# Fitting a minibinder to a ferric uptake regulator

A surface that mixes exposed leucine and tyrosine with hydroxyl groups and arginines poses a double problem: a binder must cover the oily parts while leaving the polar ones with partners. Here that surface belongs to a Fur family transcriptional regulator, the ferric uptake regulator from Eubacteriales, and the binder has 92 residues. All structures and outcomes are computed, not measured.

Target: MQNTKVDLKQQLNDRGYRITPQRKAILDIFSMQEGKHLSCEELFKLVRENYPGIGLSTIYRTLPLLEKMGLLNKIILEDGFVRYELNNPQEQHFHHHLICIACGDISEVQEDMLEGLERQIHSNNRFIIKNHSVKFYGYCEKCSRESSSA

Starting binder: GEEDEEEELLELLEDEDVEEAFEEFMRRHRDEFAGARFKMSRELVREFIQDMFDEVENGDEDESPEEREELRRLARDLLRILREHRRRRRRQ

Co-folded model of the target and the binder:
């Protein structure tokens, strides 16, 4: 148990990064929000409630740093707004996001449903695909049910 | 001195142009701050700016000297942009 925690800290230290108390506090918020994709505004509200000594500018500076460290993923929406989520470095699967255009909820589909398309692209274009990311825009279950209620 | 800069900052925070100056600053430094684009209320903009300058003055003992210097550089650039917007407005 302790070896995993120490191992991560040592790995980051080897890369020249430090997990300060403020950075840990922000990461703890994401851990408490299991599976959520947080906006900066949502994060700020949660940080103020749990760690009132952390200022607004600190939160906004810390998020890109945690992304650079590989601890958070950034998701840029069509309107230019940004969401953050914890990065699970042990996942090697492609991440596809389902974005509800009514309520803004983001969920993930971890299946690699594009393998056939990738093979066709490779064959037809002689292009080696290293990575991809797909966003699907539509209606979540809740919003779809509400709009089709009669 | 510092007293003069603090008084000037308080005046700049009350300027009509503070939101526009802040948006320019954030656009120039988008790699250092969360979000590709923001729209903040005037109150939040003032809070952000005040927090940043408070961090410069009071320090965070957990930050490295390099991280603190980067914060000072950002704060100096923000102050410069605020001053430019004030100067431009007064000419008009």
């Amino acid at each position: 148990m302790q070896n995993t925690k120490v191992d991560l800290k040592q790995q980051l230290n080897d890369r020249g990064y430090r997990i300060t108390p403020q950075r840990k506090a922000i990461l703890d918020i994401f851990s408490m929000q299991e599976g959520k994709h947080l906006s900066c505004e949502e994060l700020f509200k949660l940080v103020r409630e749990n760690y009132p000594g952390i200022g607004l500018s600190t939160i906004y500076r810390t998020l890109p740093l945690l992304e650079k460290m590989g601890l958070l993923n950034k998701i840029i929406l069509e309107d230019g707004f940004v969401r953050y989520e914890l990065n699970n470095p042990q996942e090697q699967h492609f991440h596809h996001h389902l974005i509800c255009i009514a309520c803004g909820d983001i969920s993930e589909v971890q299946e690699d449903m594009l393998e056939g398309l990738e093979r066709q692209i490779h064959s037809n274009n002689r292009f080696i695909i290293k990575n991809h990311s797909v966003k699907f825009y539509g209606y979540c279950e809740k919003c779809s049910r509400e709009s089709s209620s009669a | 001195g510092e007293e003069d800069e603090e008084e000037e900052l308080l005046e700049l925070l009350e300027d009509e142009d503070v939101e526009e100056a802040f948006e320019e600053f954030m656009r120039r430094h988008r790699d250092e701050f969360a979000g590709a684009r923001f729209k903040m209320s005037r109150e939040l903009v003032r809070e952000f700016i005040q927090d940043m300058f408070d961090e410069v003055e009071n320090g965070d003992e957990d930050e490295s000297p390099e991280e603190r210097e980067e914060l000072r550089r950002l704060a100096r650039d923000l102050l410069r942009i605020l001053r430019e917007h004030r100067r431009r407005r007064r000419r008009q």

Each round mutates the reference, meaning the best design so far, beginning with the starting binder.

## Round 1: F48K, M52K, D60E

In the binder's third helix, Phe48 rests against target Leu56, Ser57 and Tyr60, and Met52's backbone hydrogen-bonds to Ser57. Loop residue Asp60 grazes target Gln22.

Computed against the reference, these mutations are strongly negative for binding. No reliable complex emerges. Placing charge against a hydrophobic patch is a plausible cause, though no mutation is isolated.

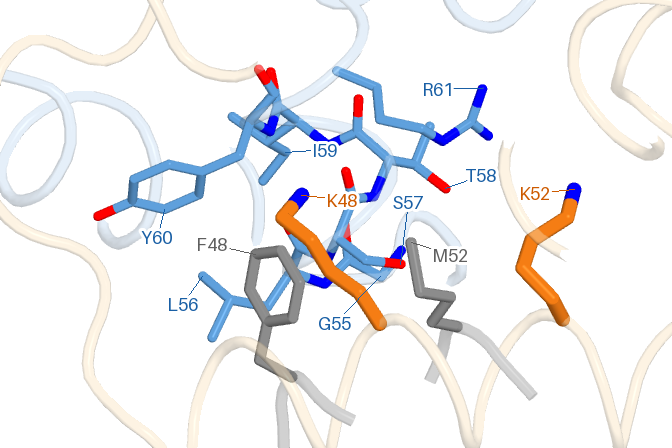
F48K and M52K overlaid on the reference pose, with old side chains gray, new ones orange and target Gly55 through Arg61 blue. These views use one predicted model apiece and draw its polar contacts as dashes; the text counts only contacts that most of the models share.

## Round 2: F48D, D62E

Binder Phe48 covers target Leu56 and Tyr60, while loop residue Asp62 touches target Thr20 and Pro21 and bonds through its backbone to Arg18.

With these mutations, the binder is expected to bind far less tightly. Asp48 hydrogen-bonds to Leu56 and Ser57 but misses Tyr60, as does binder Ala34, and Glu62 keeps only Arg18. Polar bonds apparently replace the lost packing poorly.

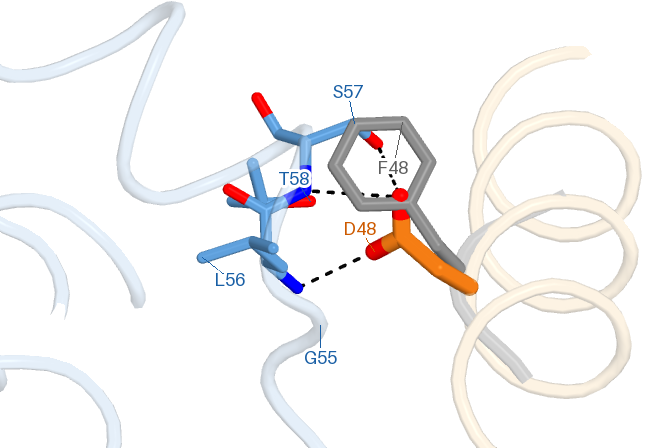
F48D beside target Gly55 through Thr58, with the old binder overlaid on the new pose.

## Round 3: F48W, N58H

This round enlarges the binder's ring over target Leu56 and Tyr60 and replaces Asn58, which makes no lasting contact from the same helix.

The pair would seem to leave predicted affinity lower. Trp48 keeps the same partners and His58 finds none, but binder Met40 loses Leu56. The bigger ring may crowd its neighbors.

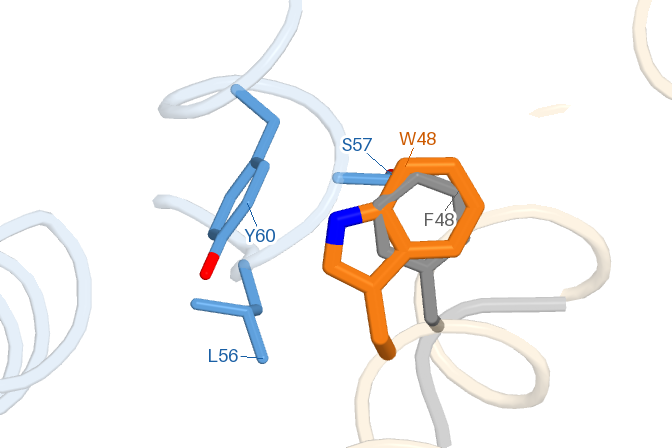
F48W with target Leu56, Ser57 and Tyr60.

## Round 4: R37I, E47F, F48I

Binder loop residue Arg37 skims target Gly80 and Phe81. Glu47 forms a salt bridge with target Arg48, next to Phe48 on the hydrophobic patch.

This variant is predicted to bind much less tightly than the reference. It has no dependable bound position, perhaps because a charge pair and an aromatic ring disappear together.

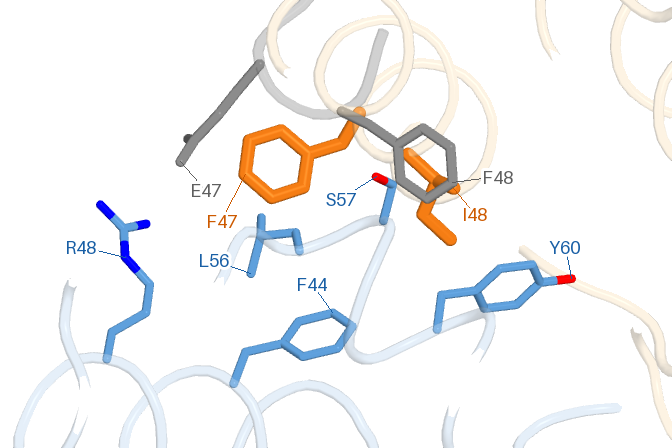
F48I and E47F with target Phe44, Arg48, Leu56 and Tyr60.

## Round 5: A34Y, E47Y

Binder loop residue Ala34 nestles against target Tyr60, Leu63 and Tyr84, sharing a backbone hydrogen bond with Tyr60. Glu47 pairs with target Arg48.

For the binder carrying both tyrosines, modelled association is heavily disfavored. Tyr34 shifts to target Lys74, and Tyr47 trades the salt bridge for target Phe44 and Leu56. A bulky ring probably cannot fit where alanine sits, and the lost charge may add to the cost.

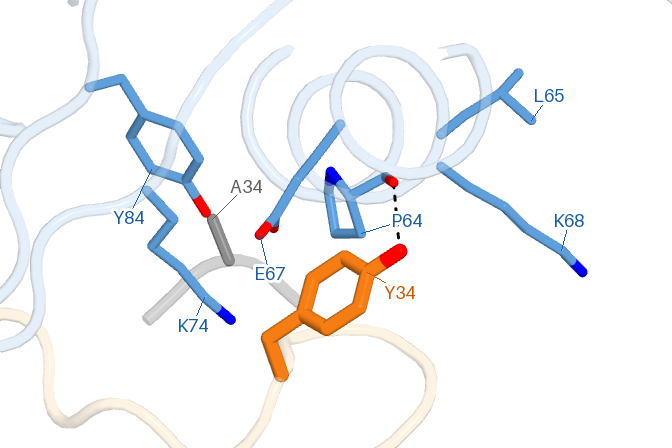
A34Y near target Pro64, Lys74 and Tyr84, with the old binder overlaid on the new pose.

## Round 6: F33L, L44I, E63D

In the binder's loops, Phe33 lies against target Tyr60 and Arg61, and Glu63 pairs with that arginine. Helical Leu44 brushes target Leu56.

Swapping in these residues is predicted to give about as good a binder, so the reference stays. Leu33 and Ile44 keep their partners, while Asp63 loses the salt bridge. That bridge may be dispensable, or offset by new packing such as binder Met26 against Tyr60.

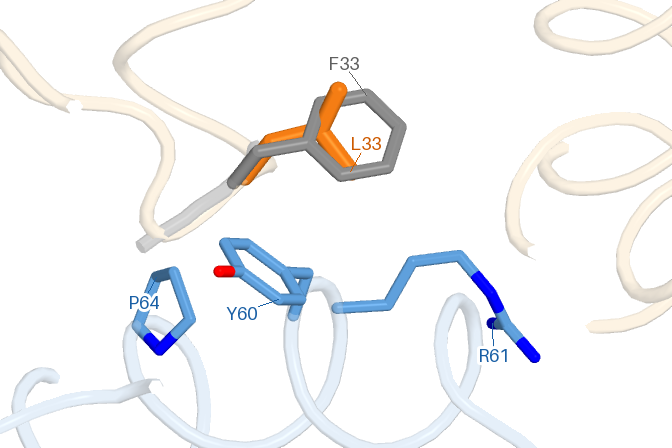
F33L with target Tyr60, Arg61 and Pro64.

## Round 7: E32K, A36F, F38I

Along one binder loop, Glu32 grazes target Tyr60, Arg61 and Pro64, Ala36 skims Val82, and Phe38 leans on Tyr60.

The computed effect is negative for binding. Phe36 and Ile38 both reach Tyr60, and Ile38 adds target Phe44, but binder Met52 loses its bond to Ser57. Extra bulk may shift the binder, and Lys32 may be unwelcome near Arg61.

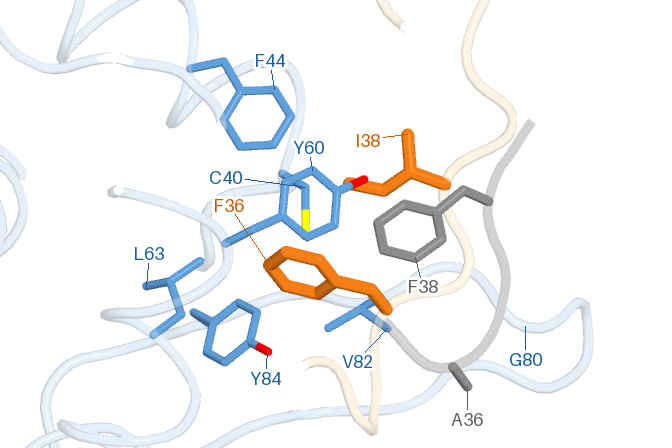
F38I and A36F with target Phe44, Tyr60 and Val82.

## Round 8: F33Q, M40Q, E47D

Binder loop residues Phe33 and Met40 both touch target Tyr60, along with Arg61 and Leu56 respectively. Glu47 bridges to target Arg48.

With these mutations, binding is expected to be much weaker. Asp47 preserves the bridge, but both glutamines leave the patch, and binder Ala34 loses its backbone bond. Lost hydrophobic cover is the likeliest explanation.

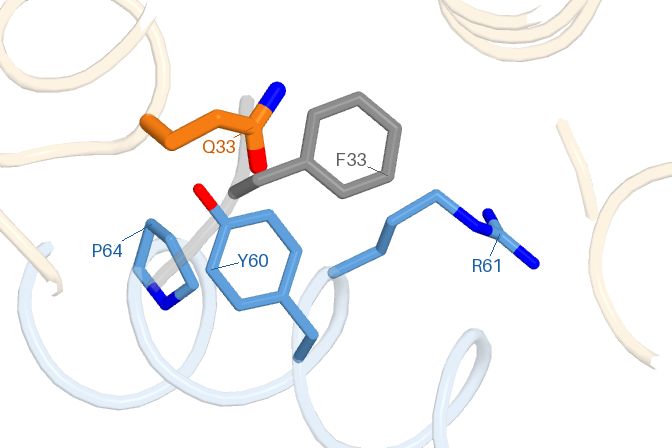
F33Q with target Tyr60, Arg61 and Pro64.

## Round 9: E63Y, S64T

In the loop before the binder's fourth helix, Glu63 forms a salt bridge with target Arg61, and Ser64 lightly touches target Arg18.

These mutations appear to leave predicted affinity higher, and the variant becomes the reference. Tyr63 hydrogen-bonds to Arg61, while Thr64 has no stable partner. Binder Glu55 releases target Thr58 and Arg61, and binder Asp51 settles against Ser57. The gain may come from reseating the third helix, though neither mutation can be credited alone.

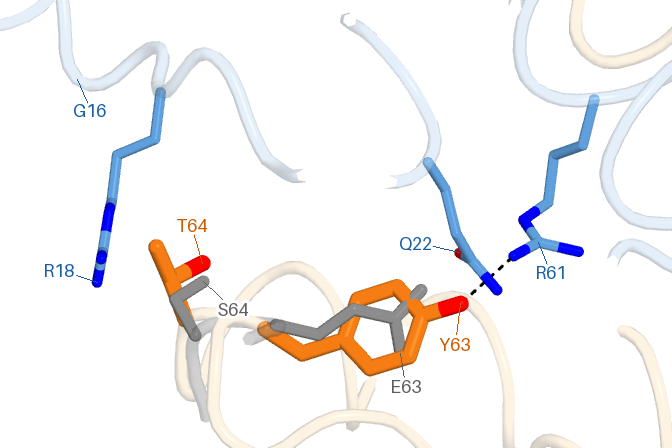
E63Y and S64T with target Arg18, Gln22 and Arg61.

## Round 10: R37H, M40V, F48V

Binder Arg37 now bonds to target Asp79's backbone and rests on Phe81. Met40 and Phe48 share target Leu56 and Tyr60.

This variant is modelled as binding far less tightly than the reference. No convincing complex forms, possibly because the valines are too short to cover the patch.

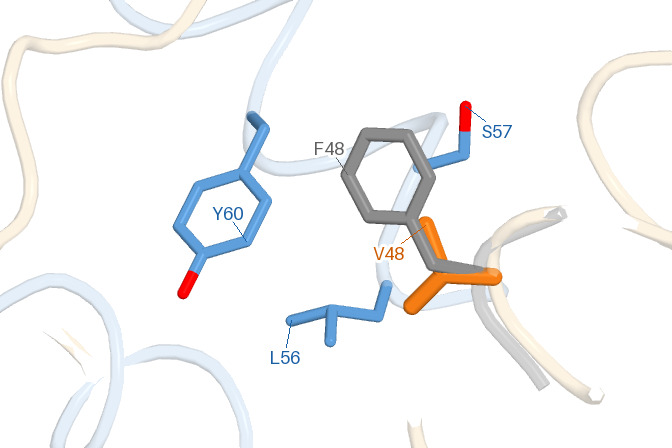
F48V with target Leu56, Ser57 and Tyr60.

## Round 11: E6R, L9I, F38V

Glu6 and Leu9, in the binder's first helix, have no steady partners. Phe38 touches target Tyr60.

For this binder, predicted association is on par with the reference, which is retained. Arg6 and Ile9 remain uninvolved, and Val38 still reaches Tyr60, suggesting that this position needs no ring.

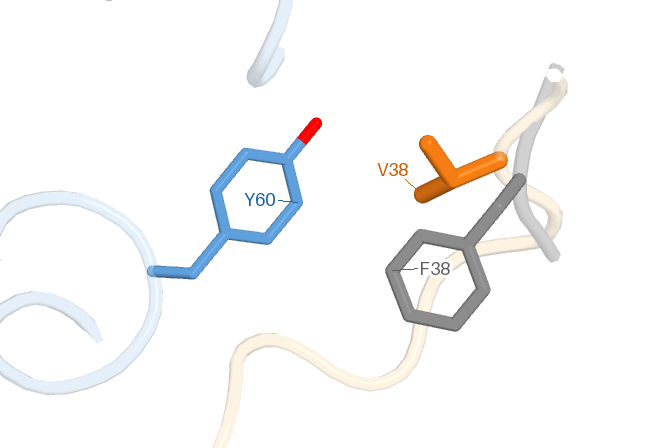
F38V with target Tyr60.

## Round 12: D51Y, D60E

From the binder's third helix, Asp51 hydrogen-bonds to the backbones and side chains of target Ser57 and Thr58. Asp60 grazes target Pro21.

Swapping in this pair is expected to leave a much weaker binder, and its placement becomes uncertain. A small carboxylate suits the exposed amides and hydroxyls where a target helix begins, and tyrosine probably cannot take over that role.

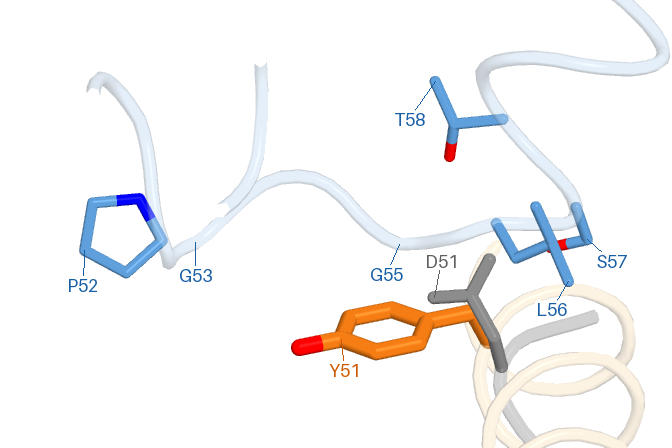
D51Y with target Gly55, Leu56, Ser57 and Thr58.

## Round 13: D31E, A34G, A36G

Binder loop residues Asp31 and Ala36 brush target Pro64 and Gly80 respectively. Ala34 bonds to target Tyr60's backbone and touches Tyr60, Leu63 and Tyr84.

Computed against the reference, the set is positive for binding and is carried forward. Gly34 exchanges those contacts for a backbone bond to target Lys74, and binder Arg37 gains a backbone bond with Gly80. Glu31 and Gly36 remain peripheral. Since Tyr34 also bonds to Lys74 in round 5, that bond alone is an unlikely explanation; the glycines may let the whole loop settle more comfortably.

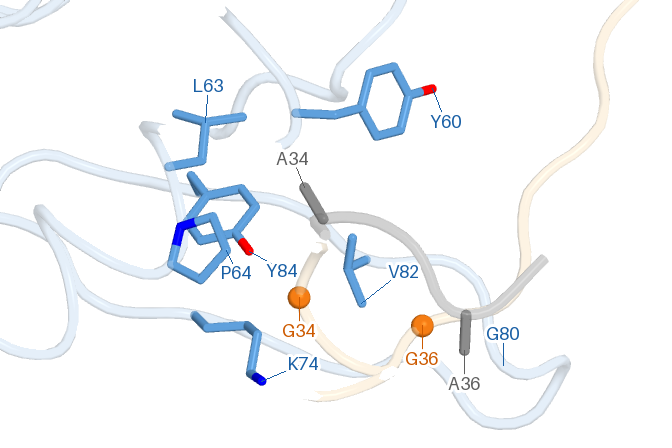
A34G and A36G with target Tyr60, Lys74, Gly80 and Tyr84.

## Round 14: R37K, M52L

Binder Arg37 engages target Asp79, Gly80 and Phe81, while Met52 bonds through its backbone to target Ser57.

With these mutations, the binder is expected to bind about as tightly, and the reference stands. Lys37 and Leu52 preserve those contacts, presumably because lysine is also long and positive, and leucine offers the same backbone.

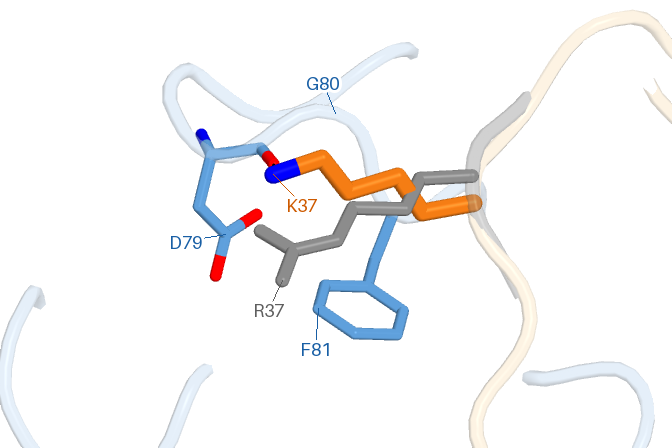
R37K with target Asp79, Gly80 and Phe81.

## Round 15: F48I, D51E, L71E

Binder Phe48 covers the hydrophobic patch, Asp51 grips target Ser57 and Thr58, and fourth-helix Leu71 lies against target Arg61.

Together, the mutations would seem to leave predicted affinity far lower. Ile48 misses Tyr60, Glu51 bonds to Leu56's backbone instead, and Glu71 scarcely reaches Arg61. Shape and length seem to matter even where hydrophobicity or charge is conserved, though the effects cannot be separated.

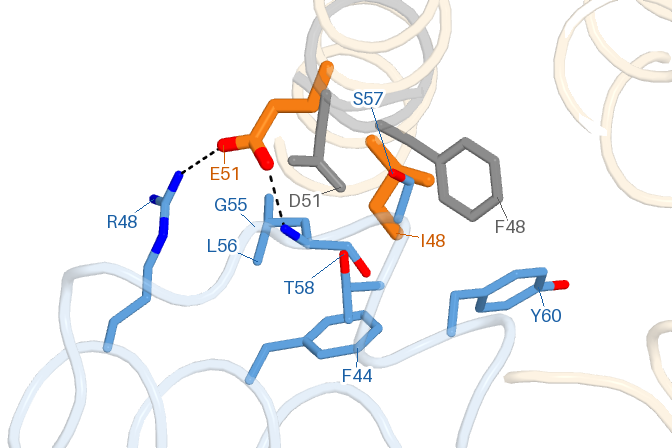
D51E and F48I with target Phe44, Leu56, Ser57, Thr58 and Tyr60.

## Round 16: R37L, E47Q

Binder Arg37 lies along target Asp79 to Phe81, and Glu47 pairs with target Arg48.

This variant is predicted to bind less tightly than the reference. Leu37 keeps Gly80 and Phe81 but loses Asp79, Gln47 has no lasting partner, and binder Asp51 loses its bonds to Ser57. Either lost charge could contribute.

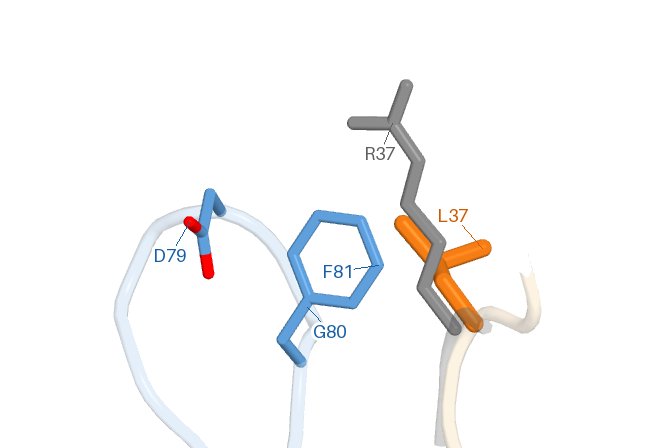
R37L with target Asp79, Gly80 and Phe81.

## The resulting design

The best design carries D31E, A34G, A36G, E63Y and S64T. It is predicted to bind more tightly than the starting binder, with a confidently modelled interface.

Final binder: GEEDEEEELLELLEDEDVEEAFEEFMRRHREEFGGGRFKMSRELVREFIQDMFDEVENGDEDYTPEEREELRRLARDLLRILREHRRRRRRQ

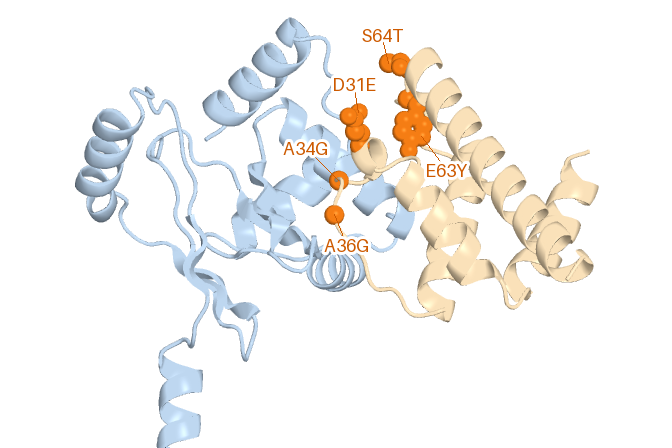
The final complex, with the target pale blue, the binder pale orange and side chains that differ from the start as orange spheres.

## What this target wants

The predictions favor hydrophobic cover over target Leu56 and Tyr60, centered on binder Phe48 and supported by Met40 and Phe33. Every variant replacing Phe48 fares worse, although each carries other mutations too. Leucine at binder position 33 and valine at 38 appear tolerated.

Around that core, they favor a short carboxylate at binder position 51 for target Ser57 and Thr58, an acid at 47 for target Arg48, and arginine or lysine at 37 for the backbone around target Asp79. Binder Tyr63 and Leu71 meet target Arg61. The tyrosine, like the glycines at 34 and 36, is favored as part of a group of mutations.

The predictions argue against polar or shortened side chains at binder positions 40 and 48, tryptophan at 48, and added bulk at 34, 36 or 51.